Student: How does a binder hold a largely helical surface where greasy leucine and methionine side chains lie among glutamates and a histidine? It must cover the nonpolar parts while leaving the polar groups with partners. The target is a Sel1 repeat family protein from Bradyrhizobium sp. STM 3809, and the binder is a nanobody, with each chain numbered sequentially rather than by an antibody scheme.

Target: MRRRSKIAVAVVAFVFGAATADARPRGDGWAAFARGDYLRAAALLAPIAHRGDPRAMTALGYMYGHGFGVPQSYESAVELYIAAAESGEPAAQYLLGLSYDKGHGVGQDDVLAYKWLSLAAAAAPGHQREPYLRIRDAVAFKMSPDEVVEGQRLALEWRRGQSSRAKLIAPEAGL

Starting nanobody: DVQLVESGGGLVQPGGSLRLSCAASESTLRLYIMAWYRQGPGEQRELVAVIYSGGNTYYADSVKGRFTISRDNAKNMVYLLMSNLRPEDTAVYYCNRLWGGPWGQGTQVTVSS

Here is the predicted structure of the unmutated complex.
């Protein structure tokens, strides 16, 4: 528990840095998440995620992917990551890319891993871009050139459609 | 596209019970986070209950302890058991993926004496 908590805290700071490092978390849910109090974090962040907050979706997905404060489920994690990634949240795009790379909650797919990691790197703030590119390049190492081209094509296609998806839409949910 | 059909609504007295059903057209339902929403007269649609693919559930405060969401993945069904119904539960009830696509027609629940 304690060794895994220290590792989880380091991963949280790397992946969720903007949510935990740059601004005071809104409400106790983000503070709980940052310190590894996952039972409290899940209870407080779930309603925020259900209202459509992409950062809360991503954090809740991370907790489902590891069974932190909730029963472990890769399928639930990936559905949360997809929703947040489609809204443009870079941390969710990164975690979704890793999910495709490892086949967690989705079938393993290097092309889709490359797509989402490329999008994550393009959207990443500050110091996060280069680490995301390194992970993307590690995935590319096991891909054919044609697969890399297809991953690039899918990322560009997603970017072209983004303006239609990014139109302001009020959230339908309020838990 | 998964089509979702809601049923089981009706007229019921305060304190009564109803079981709503949501039938999916395809077996992919088991992979999704599913939810029940409701929309009362002149109100915005609100989230009532959520069930995750692993079975974990969440409820709006207004229905906690009275409503139970469940799923039967073998039958591609989601249910909402509503107990101790109140007039303010009167609404059209909708089933969908959490943050999902187009809305069905829903099923009307009316609670009146």
């Amino acid at each position: 528990m304690r060794r895994r908590s220290k590792i989880a805290v380091a991963v949280v700071a790397f992946v969720f840095g903007a949510a935990t490092a740059d601004a005071r978390p809104r409400g106790d849910g983000w503070a709980a998440f940052a310190r590894g109090d996952y039972l409290r974090a899940a209870a407080l962040l779930a309603p925020i995620a259900h209202r459509g907050d992409p950062r809360a979706m991503t954090a809740l997905g991370y907790m489902y992917g590891h069974g932190f404060g909730v029963p472990q489920s890769y399928e639930s994690a990936v559905e949360l990551y997809i929703a947040a990634a489609e809204s443009g949240e870079p941390a969710a795009q990164y975690l979704l890319g890793l999910s495709y790379d490892k086949g967690h909650g989705v079938g393993q797919d290097d092309v889709l891993a490359y797509k989402w990691l490329s999008l994550a790197a393009a959207a990443a703030p500050g110091h996060q871009r280069e680490p995301y590119l390194r992970i993307r390049d590690a995935v590319a190492f096991k891909m054919s050139p044609d697969e890399v081209v297809e991953g690039q094509r899918l990322a560009l296609e997603w970017r072209r459609g983004q303006s239609s998806r990014a139109k302001l839409i009020a959230p339908e949910a309020g838990l | 596209d998964v089509q979702l059909v809601e049923s089981g609504g009706g007229l019921v007295q305060p304190g009564g019970s109803l079981r709503l059903s949501c039938a999916a057209s395809e077996s992919t339902l088991r992979l999704y986070i599913m939810a029940w929403y409701r929309q009362g007269p002149g109100e915005q649609r609100e989230l009532v209950a959520v069930i995750y693919s692993g079975g974990n559930t969440y409820y709006a405060d207004s229905v906690k302890g009275r409503f139970t969401i469940s799923r039967d993945n073998a039958k591609n069904m989601v249910y909402l058991l509503m107990s101790n119904l109140r007039p303010e539960d009167t609404a059209v009830y909708y089933c969908n993926r959490l943050w999902g696509g187009p809305w069905g027609q829903g099923t009307q629940v009316t609670v009146s004496s």

Tutor: We can compare each trial with the parent sequence, meaning the best design up to that point. All structures and binding outcomes here are predictions, with no measurements behind them.

Student: Does Arg97 to Pro, in the binder's CDR3, weaken or strengthen its grip?

Tutor: It greatly weakens the predicted grip. Arg97 forms a salt bridge with target Glu79, and the variant has no reliable docking position. Proline removes the positive charge and restricts the backbone, and either could be responsible.

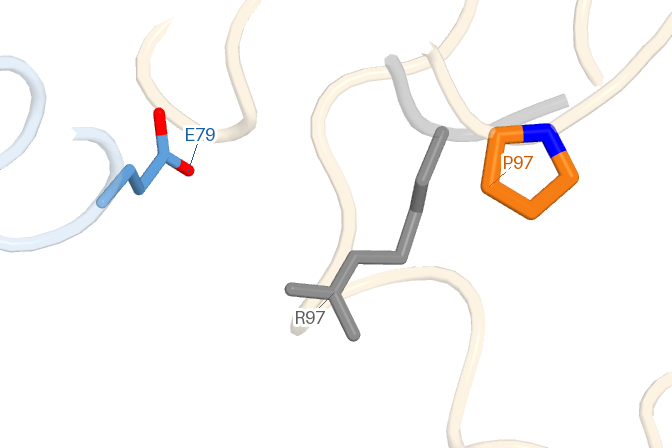
Arg97 to Pro beside target Glu79, with the old side chain gray, the new one orange and the target's residues blue. Each close-up shows one of several predicted models, with close polar atoms joined by dashes; the discussion ignores those that don't recur across predictions.

Student: Is binding preserved with Ser53 to Asn and Gly54 to Phe together in CDR2?

Tutor: No, predicted binding is sharply reduced. In the parent sequence, Ser53 hydrogen-bonds to target Ser76, while Gly54 grazes target Ser73 and Ser76. The variant cannot be placed with confidence. Two larger side chains may crowd this turn, but their effects can't be separated.

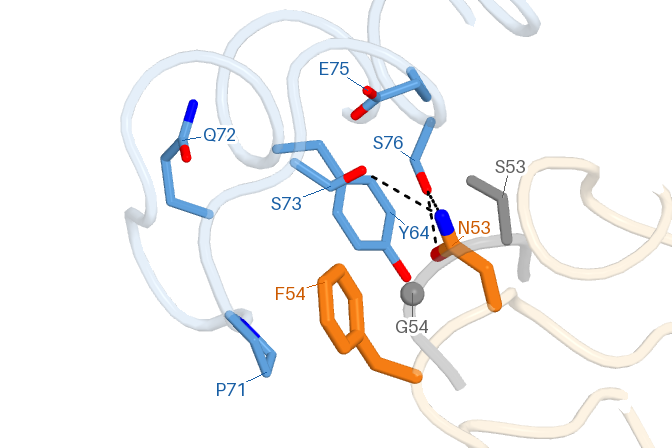
Ser53 to Asn and Gly54 to Phe, with target residues including Tyr64, Ser73, Glu75 and Ser76.

Student: Does Leu98 to Phe, in CDR3, represent an improvement?

Tutor: Yes, a predicted improvement, and it enters the parent sequence. Leucine rests against target His50 alone, whereas phenylalanine also reaches target Met57, Leu80 and Ala83. The broad ring probably covers this nonpolar patch better.

The binder shifts as well. Its Trp99 leaves target Leu80 and Ala83 for Arg51 and Gly52, its Ile33 meets target Ser76, and its Tyr58 loses a hydrogen bond to target Tyr64.

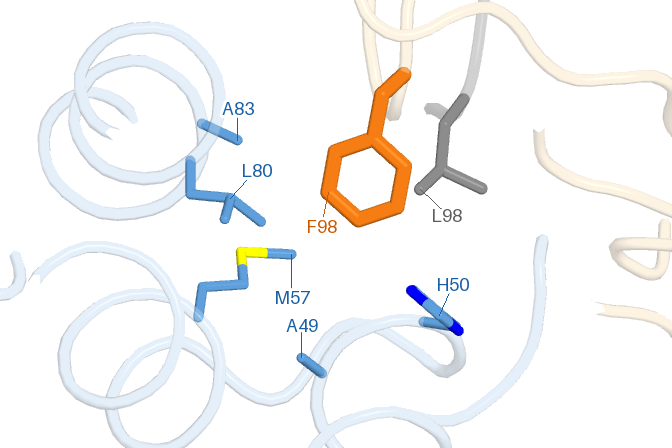
Leu98 to Phe among target Ala49, His50, Met57, Leu80 and Ala83.

Student: Tell me whether Ile33 to Val, in CDR1, affects binding.

Tutor: It seems to: modelled binding weakens greatly. Ile33 lies against target Ser76, Glu79 and Leu80, and makes a backbone hydrogen bond to that glutamate. Valine is just one carbon smaller, yet no dependable complex emerges, which suggests that isoleucine's reach matters.

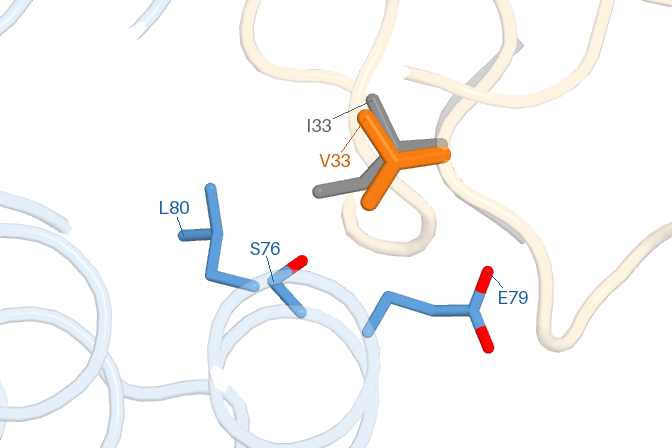
Ile33 to Val beside target Ser76, Glu79 and Leu80.

Student: What's the verdict on Tyr52 to Leu in the binder's CDR2?

Tutor: Unfavorable: much weaker predicted binding. Tyr52 hydrogen-bonds to target His50 and nestles against both it and target Tyr64. The variant finds no convincing position, plausibly because leucine offers neither the flat ring nor the hydroxyl.

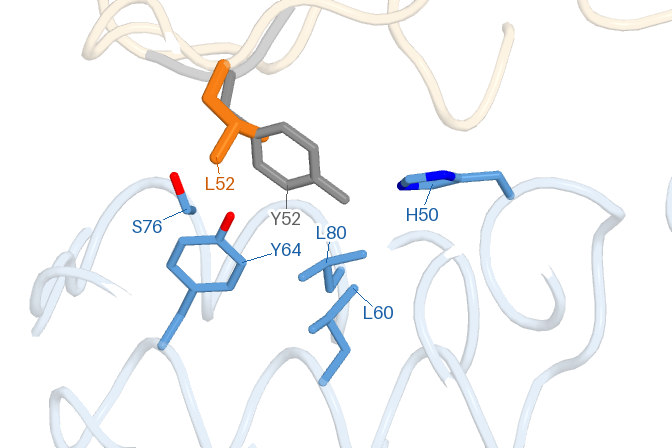
Tyr52 to Leu, laid onto the parent's pose, with target His50, Tyr64, Ser76 and Leu80.

Student: Is the variant with Tyr32 to Pro, in CDR1, predicted to bind more strongly?

Tutor: No, it is predicted to bind more weakly. Tyr32 leans on target Glu79, which proline only brushes. The binder moves, and its Ile33 loses packing against target Ser76 and Glu79, along with its backbone hydrogen bond. In exchange, binder Ser53 gains hydrogen bonds to Glu79 and binder Tyr52 reaches target Leu80. Proline's rigid backbone may distort the loop enough to outweigh those gains.

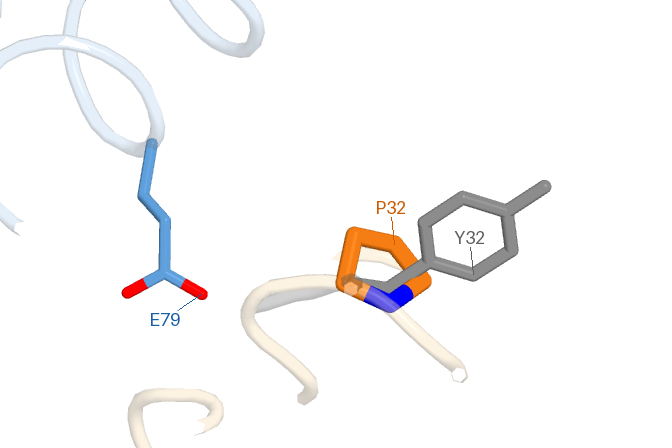
Tyr32 to Pro near target Glu79, with the old binder laid onto the new pose.

Student: Do Gly54 to Ala in CDR2 and Gly100 to Ala in CDR3 together weaken or strengthen the grip?

Tutor: They strengthen the computed grip, and both join the parent sequence. Neither glycine has a lasting target contact, while Ala54 just reaches target Glu75 and Ala100 skims target Ile169.

The pose shifts, bringing binder Tyr52 onto target Leu80 and binder Pro102 onto target Leu168. A backbone hydrogen bond to target Glu79 now comes from binder Ser53 instead of Ile33. Binder Tyr32 also stops packing against Glu79, and Ile33 leaves target Ser76. Alanine may steady the loops by limiting their flexibility, though neither mutation can be credited alone.

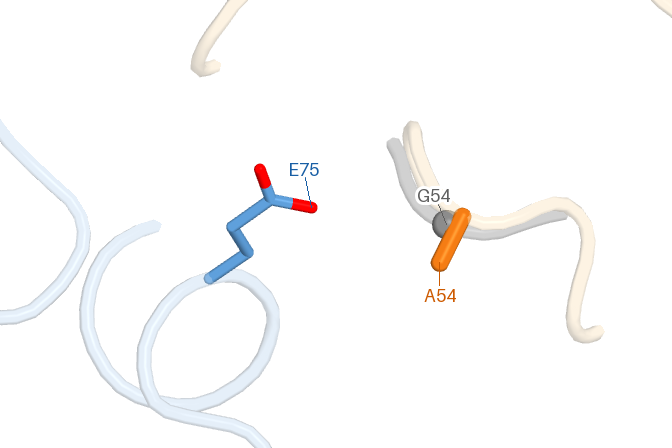
Gly54 to Ala near target Glu75, with the old binder laid onto the new pose.

Student: Is binding preserved when the binder takes Tyr52 to Thr and Phe98 to Met?

Tutor: No, it is predicted to fall steeply. Tyr52 now sits against target Ser76 and Leu80 while hydrogen-bonding to His50, and Phe98 covers target His50, Met57 and Ala83. Without the two rings, the binder's placement is uncertain. Threonine is probably too short to replace tyrosine, and flexible methionine may fit less snugly, but this trial can't divide the blame.

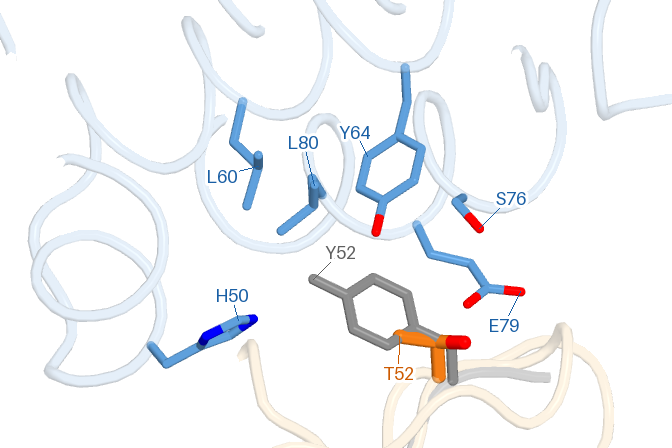
Tyr52 to Thr, laid onto the parent's pose, with target His50, Tyr64, Ser76 and Leu80.

Student: Does Ile33 to Val represent an improvement in this newer parent sequence?

Tutor: No, a large predicted regression. Isoleucine contacts target Glu79 and Leu80, whereas valine contacts Ser76 and Glu79. Binder Pro102 also comes away from target Leu168. Trading a nonpolar leucine neighbor for a serine is likely a poor exchange for a hydrocarbon side chain.

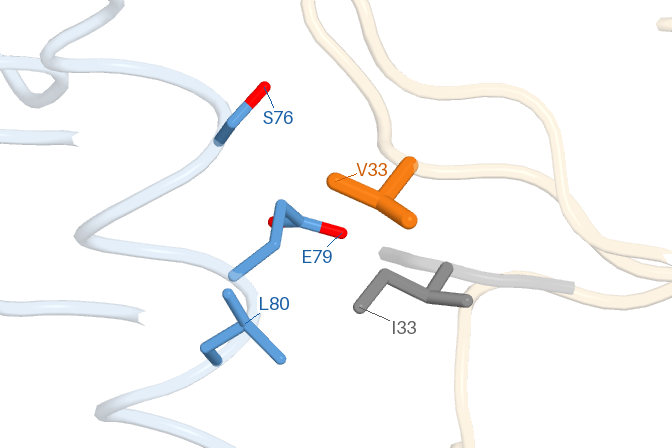
Ile33 to Val with target Ser76, Glu79 and Leu80.

Student: Tell me whether Ile33 to Lys, together with Trp99 to Ser in CDR3, affects binding.

Tutor: It seems to: expected binding is far weaker. Ile33 normally meets target Glu79 and Leu80. Trp99 spreads over target Arg51, Gly52 and Met57 and hydrogen-bonds to the backbone of His50. One might imagine lysine pairing with the glutamate, but there is no trustworthy pose to support that. Replacing two hydrophobic side chains with polar ones probably costs too much packing.

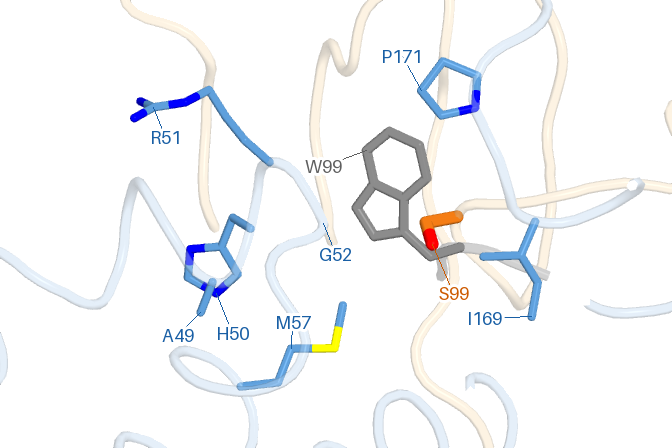
Trp99 to Ser, laid onto the parent's pose, with target His50, Arg51, Gly52 and Met57.

Student: What's the verdict on Phe98 to Gly with Ala100 to Gly in CDR3?

Tutor: Unfavorable: far weaker computed binding. Phe98's contacts with target His50, Met57 and Ala83 vanish, as does Ala100's light touch on target Ile169. Binder Trp99 picks up Ala83, but binder Tyr58 loses target Pro47. Removing the ring likely leaves the patch poorly covered, and the glycines may also loosen the loop.

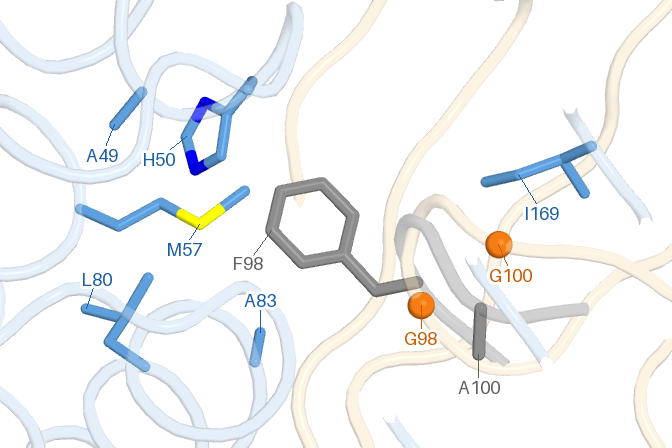
Phe98 to Gly and Ala100 to Gly, with target His50, Met57, Leu80, Ala83 and Ile169.

Student: Is the variant with Tyr32 to Gln in CDR1 predicted to bind more strongly?

Tutor: Yes, stronger binding is predicted, and this becomes the parent sequence. Tyr32 by now rests on target Ile82, while glutamine only grazes target Glu79 and Ile82, so the contacts don't explain the gain. A flexible polar side chain may suit this edge without constraining the backbone as proline does.

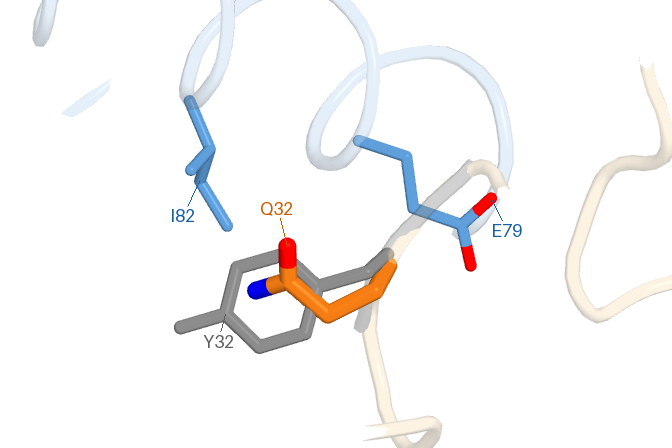
Tyr32 to Gln beside target Glu79 and Ile82.

Student: With Gln32 next door in the binder, does Ile33 to Val weaken or strengthen the grip?

Tutor: It weakens the modelled grip, though less severely than before. Valine keeps target Glu79 but again loses Leu80, and binder Leu31 parts from target Val106. The same direction in three backgrounds supports the idea that isoleucine's extra length is useful here.

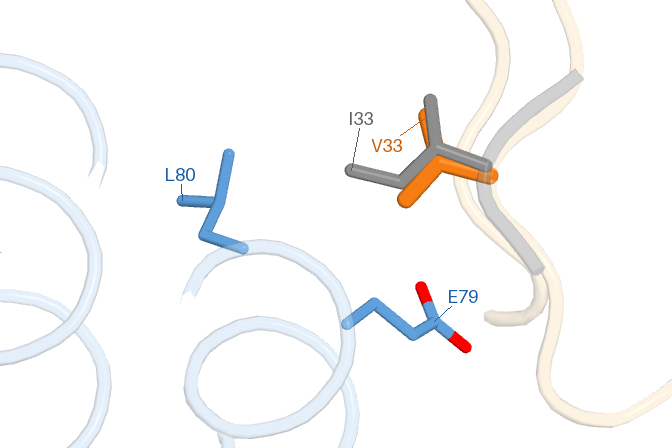
Ile33 to Val next to target Glu79 and Leu80.

Student: Is binding preserved with Leu31 to Phe in CDR1 and Ala100 to Gly in CDR3?

Tutor: No, predicted binding is reduced. Leu31 tucks against target Ile82 and Val106, whereas phenylalanine merely brushes target Glu79. Binder position 100 skims target Leu168 with either residue. The cost could come from an ill-fitting ring, a more mobile CDR3, or both.

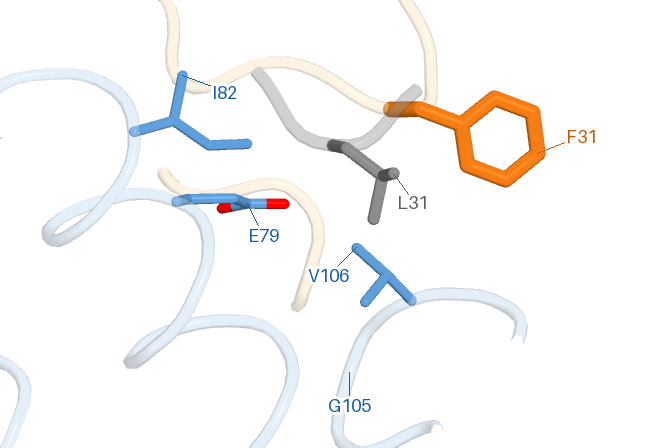
Leu31 to Phe with target Glu79, Ile82, Gly105 and Val106.

Student: Does Leu31 to Ile alone represent an improvement in the binder?

Tutor: No, predicted binding is about the same, so the parent sequence keeps leucine. Isoleucine also gives up target Ile82 and Val106 for a faint contact with Glu79. That packing therefore looks dispensable, and its loss alone is unlikely to explain the previous trial.

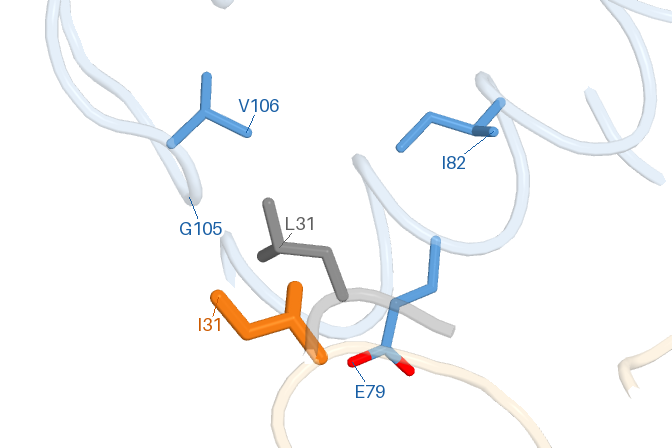
Leu31 to Ile with target Glu79, Ile82, Gly105 and Val106.

Student: Tell me whether Tyr52 to Phe in CDR2 affects binding.

Tutor: It seems to: computed binding weakens drastically. Tyrosine hydrogen-bonds to target His50 and lies against Ser76 and Leu80, while the variant has no well-defined docking position. Only the hydroxyl is removed, so its hydrogen bond is probably important. That also fits the leucine and threonine variants, neither of which can put a hydroxyl so far out.

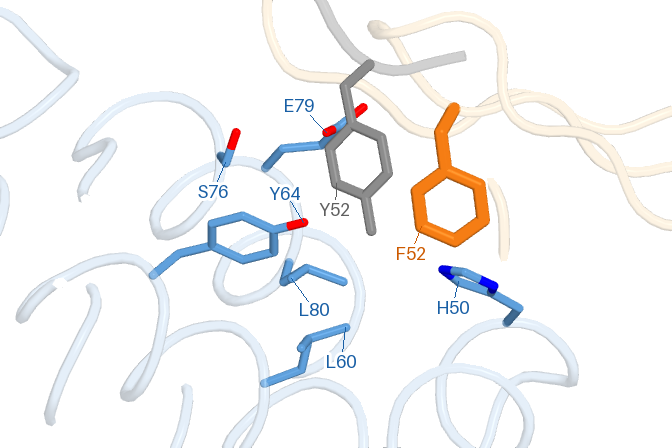
Tyr52 to Phe among target His50, Leu60, Tyr64, Ser76 and Leu80.

Student: What's the verdict on the binder mutations Ser53 to Gly and Trp99 to Phe together?

Tutor: Unfavorable: weaker predicted binding. Glycine keeps the backbone hydrogen bond to target Glu79, but loses serine's side-chain bond to it and the packing against target Glu75. Phenylalanine still covers target Arg51, Gly52 and Met57, but lacks the ring NH that tryptophan offers to the backbone of target His50. Binder Leu31 also loses target Val106. The missing hydrogen bonds are a plausible cause, though neither mutation is tested alone.

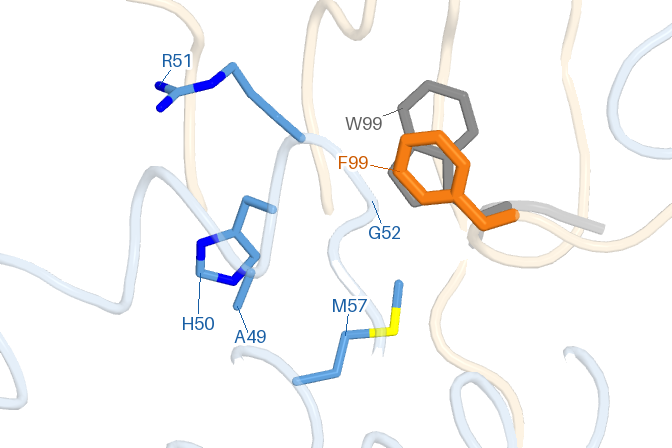
Trp99 to Phe beside target Ala49, His50, Arg51, Gly52 and Met57.

Student: Which design is best overall?

Tutor: The one carrying Tyr32 to Gln, Gly54 to Ala, Leu98 to Phe and Gly100 to Ala. It is predicted to bind far better than the starting nanobody, and its interface is modelled with confidence.

Final nanobody: DVQLVESGGGLVQPGGSLRLSCAASESTLRLQIMAWYRQGPGEQRELVAVIYSAGNTYYADSVKGRFTISRDNAKNMVYLLMSNLRPEDTAVYYCNRFWAGPWGQGTQVTVSS

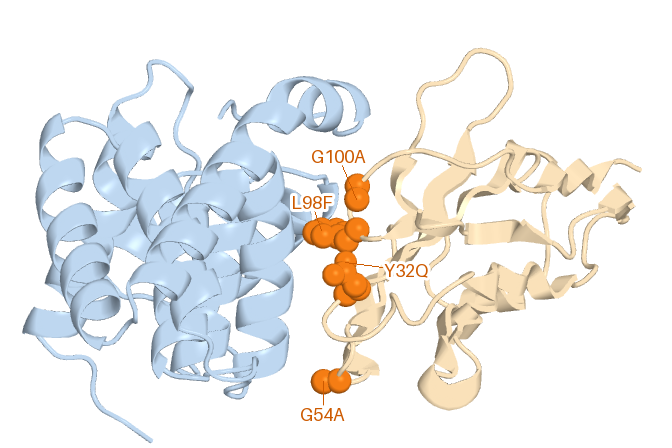
The whole final complex, with the target pale blue, the binder pale orange and the side chains that differ from the start as orange spheres.

Student: So what does this target want from a binder?

Tutor: The predictions favor aromatic side chains around target His50. Binder Tyr52 supplies a hydroxyl for hydrogen bonding, Phe98 extends across target Met57 and Ala83, and Trp99 combines broad packing with a bond to the target backbone. Along the helix bearing target Glu79 and Leu80, they favor the full length of binder Ile33 and a small hydrogen-bonding residue like Ser53. The evidence for Ser53 and Trp99 comes only from paired mutations. Binder Leu47, Val50, Asn56, Tyr58 and Pro102 also make contacts, but are untested.

At the binder's edges, the predictions favor glutamine at 32 and alanines at 54 and 100 as a pair, and accept leucine or isoleucine at 31. They argue against proline at 32 or in place of Arg97, shortening Ile33, stripping the rings from CDR3, and removing even the hydroxyl from Tyr52.